# Editing a minibinder against a Rhizobium DUF6894 family protein

Target sequence: MPRYYFNIVSNAATVVDPDGTELATIEDARGEAVKDARALMSQAVLSGKDISGRKIHICDEQGPLLLVVAFSETIKMAD

Starting binder: MSKVEKEFEEFFESLSEEERKEFIEFLKSLKSPRDRNSAKRLGRGLYIIKAEGDSPEAFKEANEAADLVEKIINELQNN

The two are predicted to dock like this:
Amino acid sequence: MPRYYFNIVSNAATVVDPDGTELATIEDARGEAVKDARALMSQAVLSGKDISGRKIHICDEQGPLLLVVAFSETIKMAD
Amino acid sequence: MSKVEKEFEEFFESLSEEERKEFIEFLKSLKSPRDRNSAKRLGRGLYIIKAEGDSPEAFKEANEAADLVEKIINELQNN
């Protein structure tokens, strides 16, 4: 089963995922990244912080960047 | 006691009794490697948000936070 790594990228730094997660497909990895982004934004808003400018870089064990999930694209304007 | 452990204890003590119960039950529910690694990624990401850190020390501490999350889950599930 493939292992995907979820690195959080901001203008200032990258939070590296050293563990990775075994997931069946890249679409499963996208779903995980969407959940992560929403959870982190939720907690940041409670602290008065907007982190929607961050993104998650999904890599596999081969190392190349496979997919980028921007935090802002995981939420939609309700109005 | 490490800085990360002290910060976790302060966080846990800041929760209401209802929030603590919900948090403990959530951690006890994380049985799969996927769910555990998701919790570790969130712990790492939340630590960086709270610390507002972008130094090598902040990254090391974020990884310690992830390891602490896993340790706590193991302890809660082993009775």
């Amino acid at each position: 089963m493939p292992r995907y790594y979820f690195n959080i990228v901001s203008n200032a730094a990258t939070v590296v995922d050293p563990d990775g997660t075994e997931l069946a497909t890249i679409e499963d990895a996208r779903g995980e990244a969407v959940k992560d982004a929403r959870a982190l934004m939720s907690q940041a808003v409670l602290s008065g912080k907007d982190i929607s400018g961050r993104k998650i870089h999904i890599c596999d064990e081969q190392g190349p960047l496979l997919l980028v999930v921007a935090f802002s694209e995981t939420i939609k304007m309700a109005d | 006691m490490s800085k990360v452990e002290k910060e976790f204890e302060e966080f846990f003590e800041s929760l209401s009794e209802e929030e603590r119960k919900e948090f403990i039950e959530f951690l006890k529910s994380l049985k799969s490697p996927r769910d555990r690694n998701s919790a570790k990624r969130l712990g790492r990401g939340l630590y960086i948000i709270k610390a507002e850190g972008d130094s090598p020390e902040a990254f090391k501490e974020a990884n310690e936070a992830a390891d602490l999350v896993e340790k706590i889950i193991n302890e809660l599930q082993n009775n």

All structures and binding outcomes here are computed predictions, not experimental measurements.

## Round 1: Arg34Trp, Lys40Phe, Arg44Lys

Binder Arg34 forms a salt bridge with target Glu32, Lys40 with target Asp19, and Arg44 with target Asp17 and Asp19. Can aromatic rings and a lysine replace them?

Result: Predicted affinity decreases sharply, and no reliable complex emerges. Removing positive charge opposite this acidic patch is the likely cause.

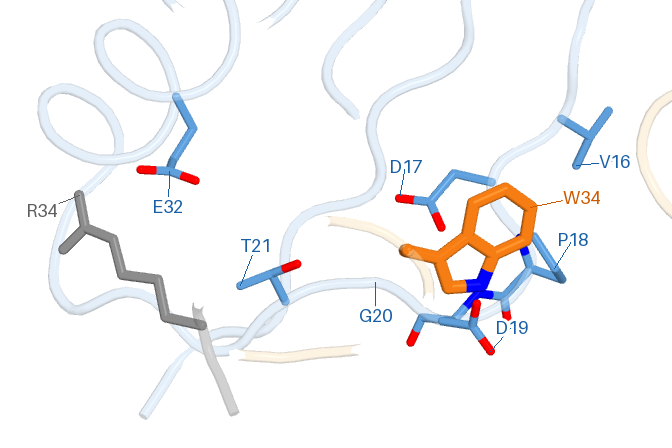
Arg34Trp overlaid on the earlier pose near target Thr21 and Glu32, with the old side chain gray, the new orange and target residues blue. Here and below, any dashes link polar atoms that lie close in one sampled model; some don't hold up in repeat predictions, and the text doesn't count them.

## Round 2: Arg41Met, Leu42Gln, Arg44Glu

Binder Arg41 bridges target Glu32 and Asp36, Leu42 rests against target Leu40, and Arg44 pairs with target aspartates. What happens when their chemistry changes?

Result: The variant greatly underperforms in silico, with no dependable pose. Lost salt bridges and charge repulsion probably contribute.

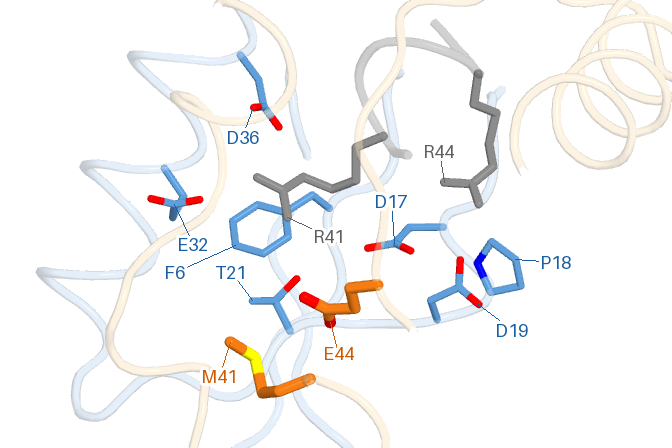
Arg44Glu and Arg41Met on the earlier pose, near target Asp17, Asp19 and Asp36.

## Round 3: Ile48Leu, Lys50Pro, Glu52Gln

Binder Ile48 touches target Val15, while binder Lys50 grazes target Lys49 and binder Glu52 pairs with it. How does this helix end respond?

Result: The edits are predicted to destabilize the complex substantially. Leu48 and Pro50 make backbone hydrogen bonds to the target, but Gln52 loses the salt bridge. Contacts also slip farther along the helix, which proline may distort.

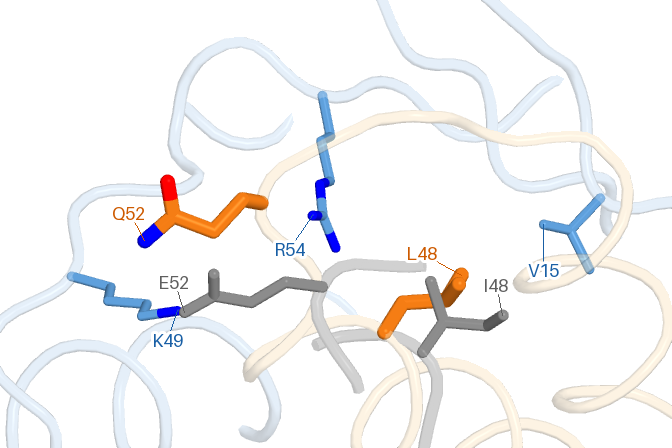
Ile48Leu and Glu52Gln with target Val15, Lys49 and Arg54.

## Round 4: Arg34Tyr, Arg41Lys, Leu46Ala

Both binder arginines pair with target Glu32, and Leu46 lies against target Leu40 and Gln43. Do tyrosine, lysine and alanine suit these sites?

Result: The calculation strongly disfavors them and cannot place the binder reliably. Lysine may miss arginine's hydrogen bonds, and alanine offers less nonpolar surface.

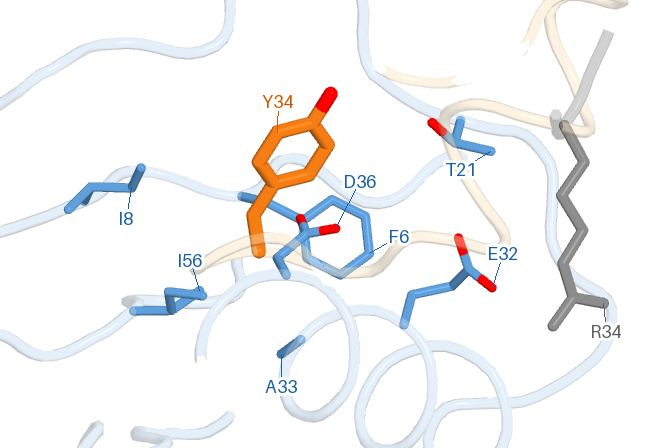
Arg34Tyr on the earlier pose, near target Thr21 and Glu32.

## Round 5: Arg34Lys, Asn37Arg, Lys50Glu

Binder Arg34 pairs with target Glu32, Asn37 hydrogen-bonds to target Gly20's backbone, and Lys50 brushes target Lys49. What does rearranging the charges do?

Result: Predicted affinity decreases steeply, leaving the pose uncertain. Side-chain shape may matter alongside charge.

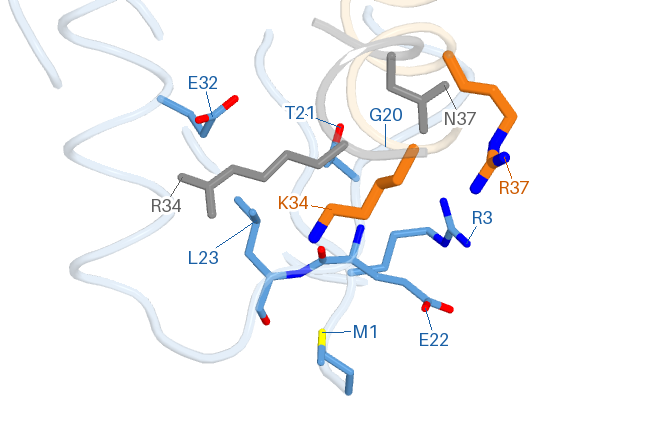
Arg34Lys and Asn37Arg on the earlier pose, near target Gly20 and Glu32.

## Round 6: Ile49Leu, Glu61Leu

Binder Ile49 contacts target Leu40, Ala44 and Ile51, while Glu61 has no consistent target partner. How does leucine fare at both positions?

Result: The variant outperforms the start in silico and becomes the best design so far. Leu49 keeps target Ala44 and Ile51 but leaves Leu40, and binder Leu61 stays off the interface. These contacts do not explain the gain.

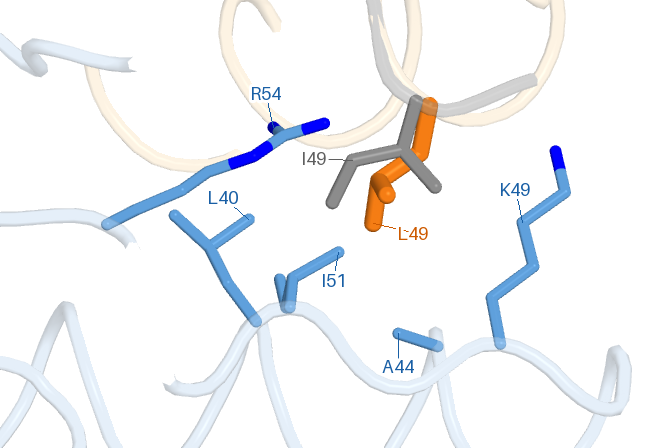
Ile49Leu with target Leu40, Ala44 and Ile51.

## Round 7: Arg34His, Leu49Gln

Binder Arg34 pairs with target Glu32, and Leu49 meets target Ala44 and Ile51. Can neutral polar residues serve?

Result: This variant is predicted to bind more weakly than the best design so far. His34 hydrogen-bonds to target Glu32 without a salt bridge, and polar Gln49 lies against nonpolar target Leu40 and Ile51. Either could be costly.

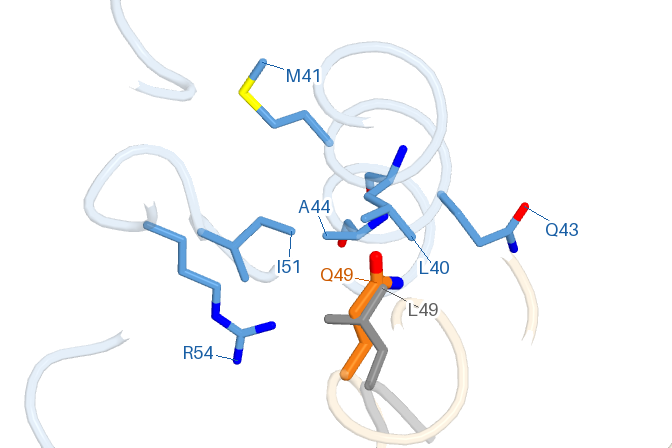
Leu49Gln with target Leu40 and Ile51.

## Round 8: Asp54Glu, Ala58Leu, Asn63Met

Binder Asp54 touches target Ala13, Ala58 lacks a steady partner, and Asn63 skims target Val16 and Pro18. What do larger side chains bring?

Result: The combination is heavily disfavored by the calculation, with no trustworthy pose. The old contacts do not explain why, though Leu58 might crowd the binder's own fold.

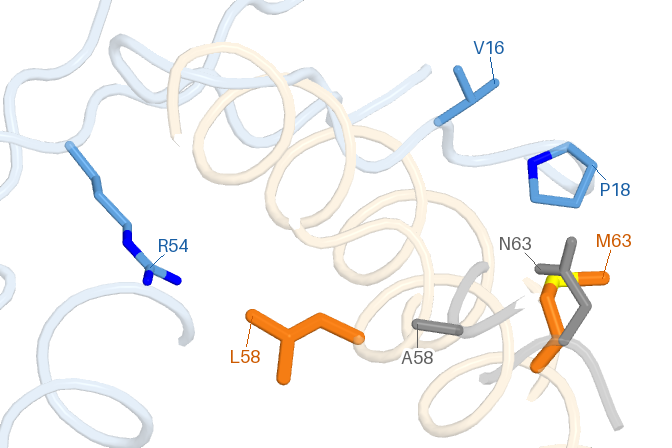
Asn63Met and Ala58Leu on the earlier pose, near target Val16, Pro18 and Arg54.

## Round 9: Lys40Arg, Leu49Asn, Asn63Asp

Binder Lys40 pairs with target Asp19, Leu49 meets target Ala44 and Ile51, and Asn63 grazes target Val16. How does a more polar surface perform?

Result: It underperforms badly in silico. Arg40 keeps the salt bridge, Asp63 loses contact, and Asn49 trades packing for hydrogen bonds, including to target Gln43 and Arg54. These may not repay the lost nonpolar contact.

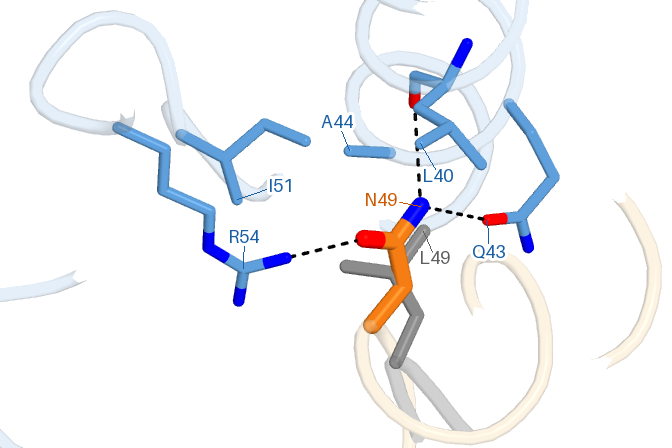
Leu49Asn with target Leu40, Gln43 and Arg54.

## Round 10: Arg41Lys, Arg44Asp

Binder Arg41 bridges target Glu32 and Asp36, and Arg44 pairs with target Asp19. What if one charge is kept and the other reversed?

Result: Predicted affinity decreases greatly, without a reliable pose. The target's acidic loop probably repels binder Asp44, and Lys41 may add to the loss.

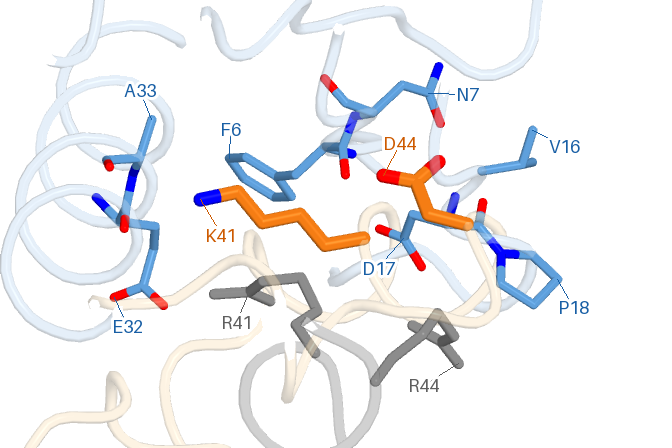
Arg41Lys and Arg44Asp on the earlier pose, near target Asp17 and Glu32.

## Round 11: Arg34Tyr, Lys40Glu, Phe59Tyr

Binder Arg34 and Lys40 pair with target acids, while Phe59 lies along target Ala13, Thr14 and Val15. Do tyrosines and a glutamate fit?

Result: The set is predicted to destabilize the complex severely, and its pose is unresolved. Making the binder more negative opposite acids plausibly hurts.

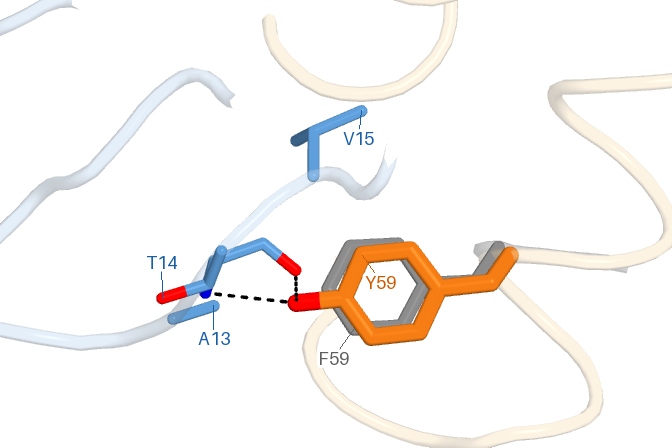
Phe59Tyr with target Ala13, Thr14 and Val15.

## Round 12: Leu49Ile, Phe59Ile, Asn63Gln

Binder Leu49 meets target Ala44 and Ile51, Phe59 covers target Ala13 to Val15, and Asn63 brushes target Val16. What follows from these charge-preserving edits?

Result: The variant is predicted to bind far more weakly. No dependable pose emerges, so contacts cannot say why.

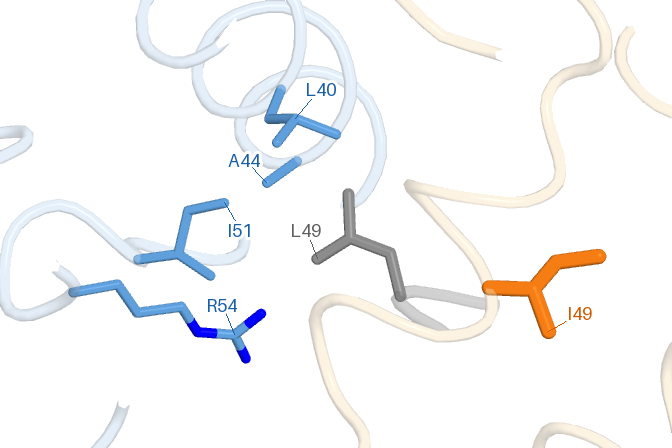
Leu49Ile with target Leu40, Ala44 and Ile51.

## Round 13: Gly43Ala, Asp54Glu, Asn63Met

Binder Gly43 has no steady partner, Asp54 touches target Ala13, and Asn63 skims target Val16 and Pro18. How do two edits from round 8 fare alongside Gly43Ala?

Result: Predicted affinity increases, and all three edits carry forward. Glu54 still touches target Ala13, while Met63 settles against target Val16 and Pro18. That nonpolar contact may help, as may alanine's preference for helices. The contrast casts suspicion on Ala58Leu in round 8.

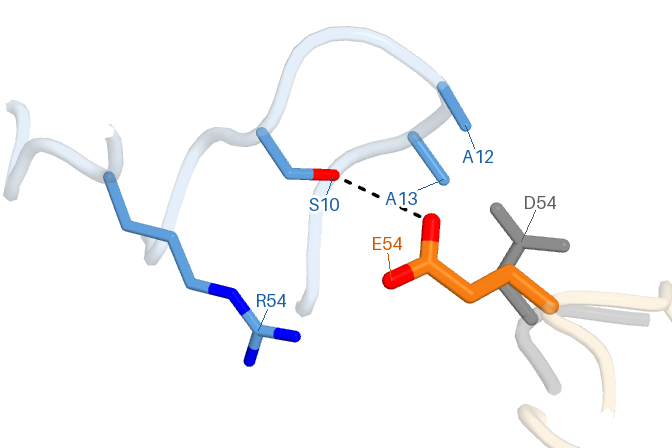
Asp54Glu with target Ser10, Ala13 and Arg54.

## Round 14: Arg41Ala, Gly45Leu

Besides its salt bridges, binder Arg41 contacts target Phe6 and Thr21, while Gly45 lightly touches target Ile8 and Leu40. Can bulk move between these positions?

Result: The calculation strongly disfavors the pair and finds no convincing pose. Alanine cannot supply arginine's polar network, and leucine may lack room.

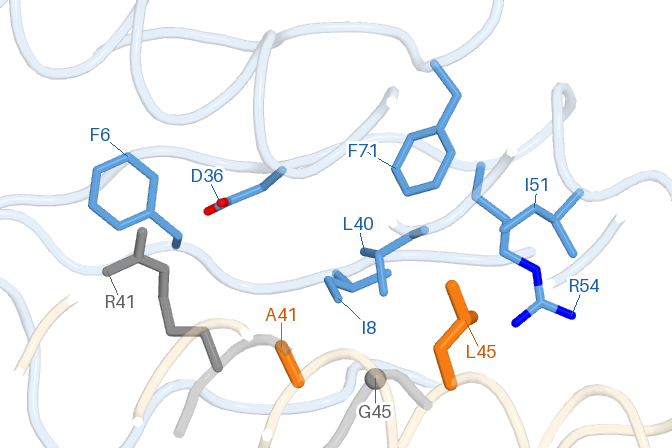
Arg41Ala and Gly45Leu with target Phe6, Ile8, Asp36 and Leu40.

## Round 15: Arg34Glu, Gly45Phe, Glu54Met

Binder Arg34 pairs with target Glu32, Gly45 grazes target Ile8 and Leu40, and Glu54 touches target Ala13. What do reversed charge and added nonpolar bulk do?

Result: The variant greatly underperforms in silico, its placement uncertain. Repulsion at Glu34 and crowding at Phe45 are both plausible.

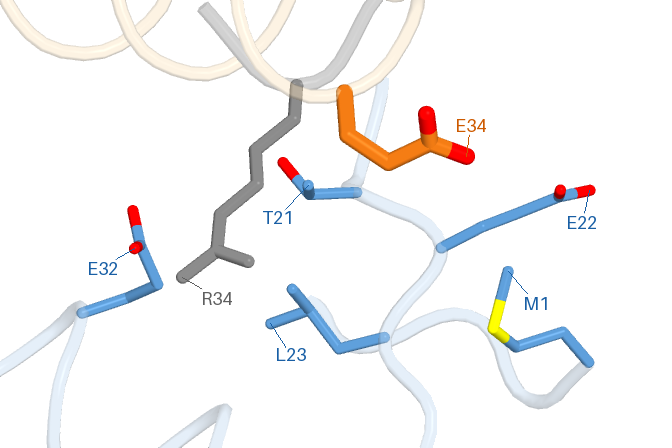
Arg34Glu with target Leu23 and Glu32.

## Round 16: Ser2Thr, Ser32Thr, Phe59Ile

Neither binder serine steadily contacts the target, while Phe59 rests on target Ala13 and Val15. How does Phe59Ile fare in this company?

Result: The edits are predicted to stabilize the complex, and all are kept. Ile59 only brushes target Ala13 and Thr14, while binder Arg44 regains a contact with target Val15 lost in round 13. The cause is unclear, and round 12 suggests that context matters.

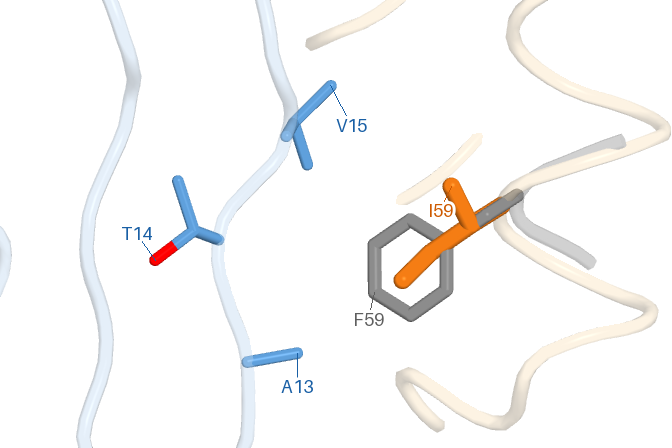
Phe59Ile with target Ala13, Thr14 and Val15.

## Round 17: Lys40Leu, Glu52His

Binder Lys40 forms a salt bridge with target Asp19, and Glu52 with target Lys49. What are these pairs worth?

Result: Predicted affinity is about unchanged, and the edits are not kept. Both bridges vanish, suggesting they are dispensable, though a new contact between binder Ile59 and target Val15 may compensate.

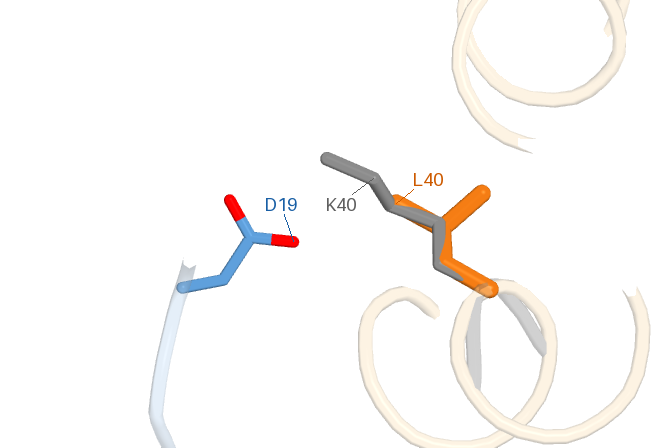
Lys40Leu with target Asp19.

## Round 18: Leu46Val, Ile48Tyr, Glu54Gln

Binder Leu46 meets target Leu40 and Gln43, and Ile48 touches target Val15. Glu54 now hydrogen-bonds to target Ser10 and pairs with target Arg54. How do the replacements compare?

Result: The variant is predicted to bind more weakly. Tyr48 gains a hydrogen bond to target Ser10, but Val46 scarcely reaches its partners and Gln54 loses the polar links. Those losses probably outweigh the gain.

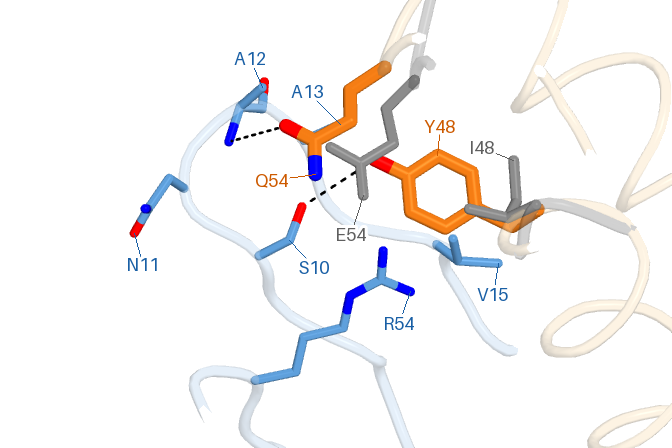
Glu54Gln and Ile48Tyr with target Ser10, Val15 and Arg54.

## Round 19: Leu49Ile, Glu54Asp

Binder Leu49 now rests on target Gln43 and Ala44, and Glu54 engages target Ser10, Ala12 and Arg54. What does restoring the starting residues do?

Result: The variant performs about equally in silico, so the best design so far stands. Ile49 contacts target Leu40, Ala44 and Ile51, perhaps offsetting the polar links that the shorter Asp54 loses.

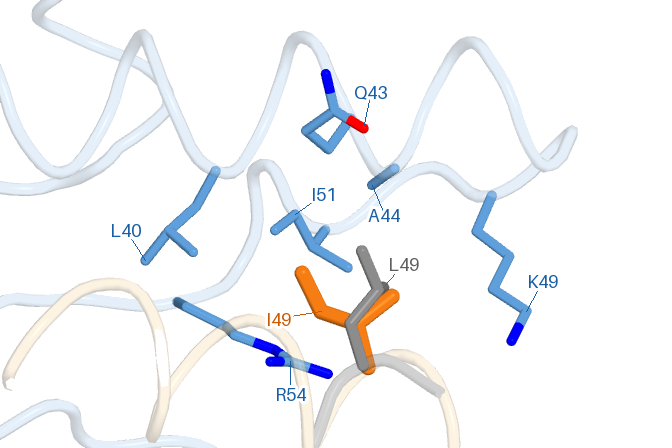
Leu49Ile with target Leu40, Gln43, Ala44 and Ile51.

## The final design and what the predictions favor

The overall best, from round 16, is predicted to bind far more tightly than the start. It carries Ser2Thr, Ser32Thr, Gly43Ala, Ile49Leu, Asp54Glu, Phe59Ile, Glu61Leu and Asn63Met.

Final binder: MTKVEKEFEEFFESLSEEERKEFIEFLKSLKTPRDRNSAKRLARGLYILKAEGESPEAIKLAMEAADLVEKIINELQNN

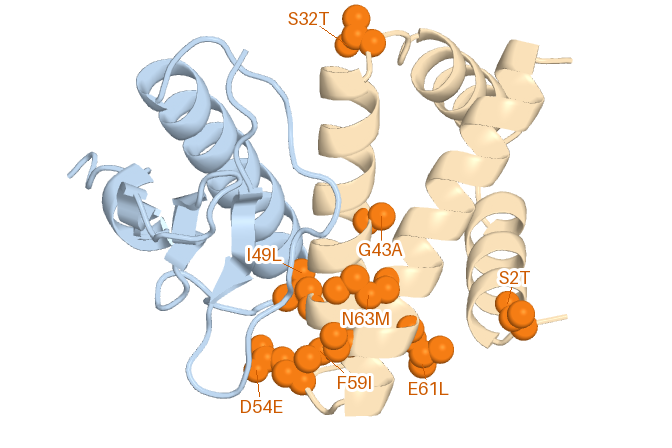
The final complex, with the target pale blue, the binder pale orange and changed side chains as orange spheres.

Because edits come in groups, individual preferences are inferred. The predictions favor arginines at binder positions 34, 41 and 44, facing target Asp17, Asp19, Glu32 and Asp36. On the same helix, they favor leucine at 42 and 46 and leucine or isoleucine at 49, covering the target's surface around Leu40 and Ala44. Binder Ile48 and Met63 add nonpolar contact around target Val15 and Val16. An acid suits binder position 54, while the salt bridges from 40 and 52 appear optional.

The calculations argue against removing or reversing the arginines' charges, substituting lysine for them, or making binder position 49 polar. Bulk at 45 or 58, a smaller residue at 46 and proline at 50 also appear only in disfavored designs.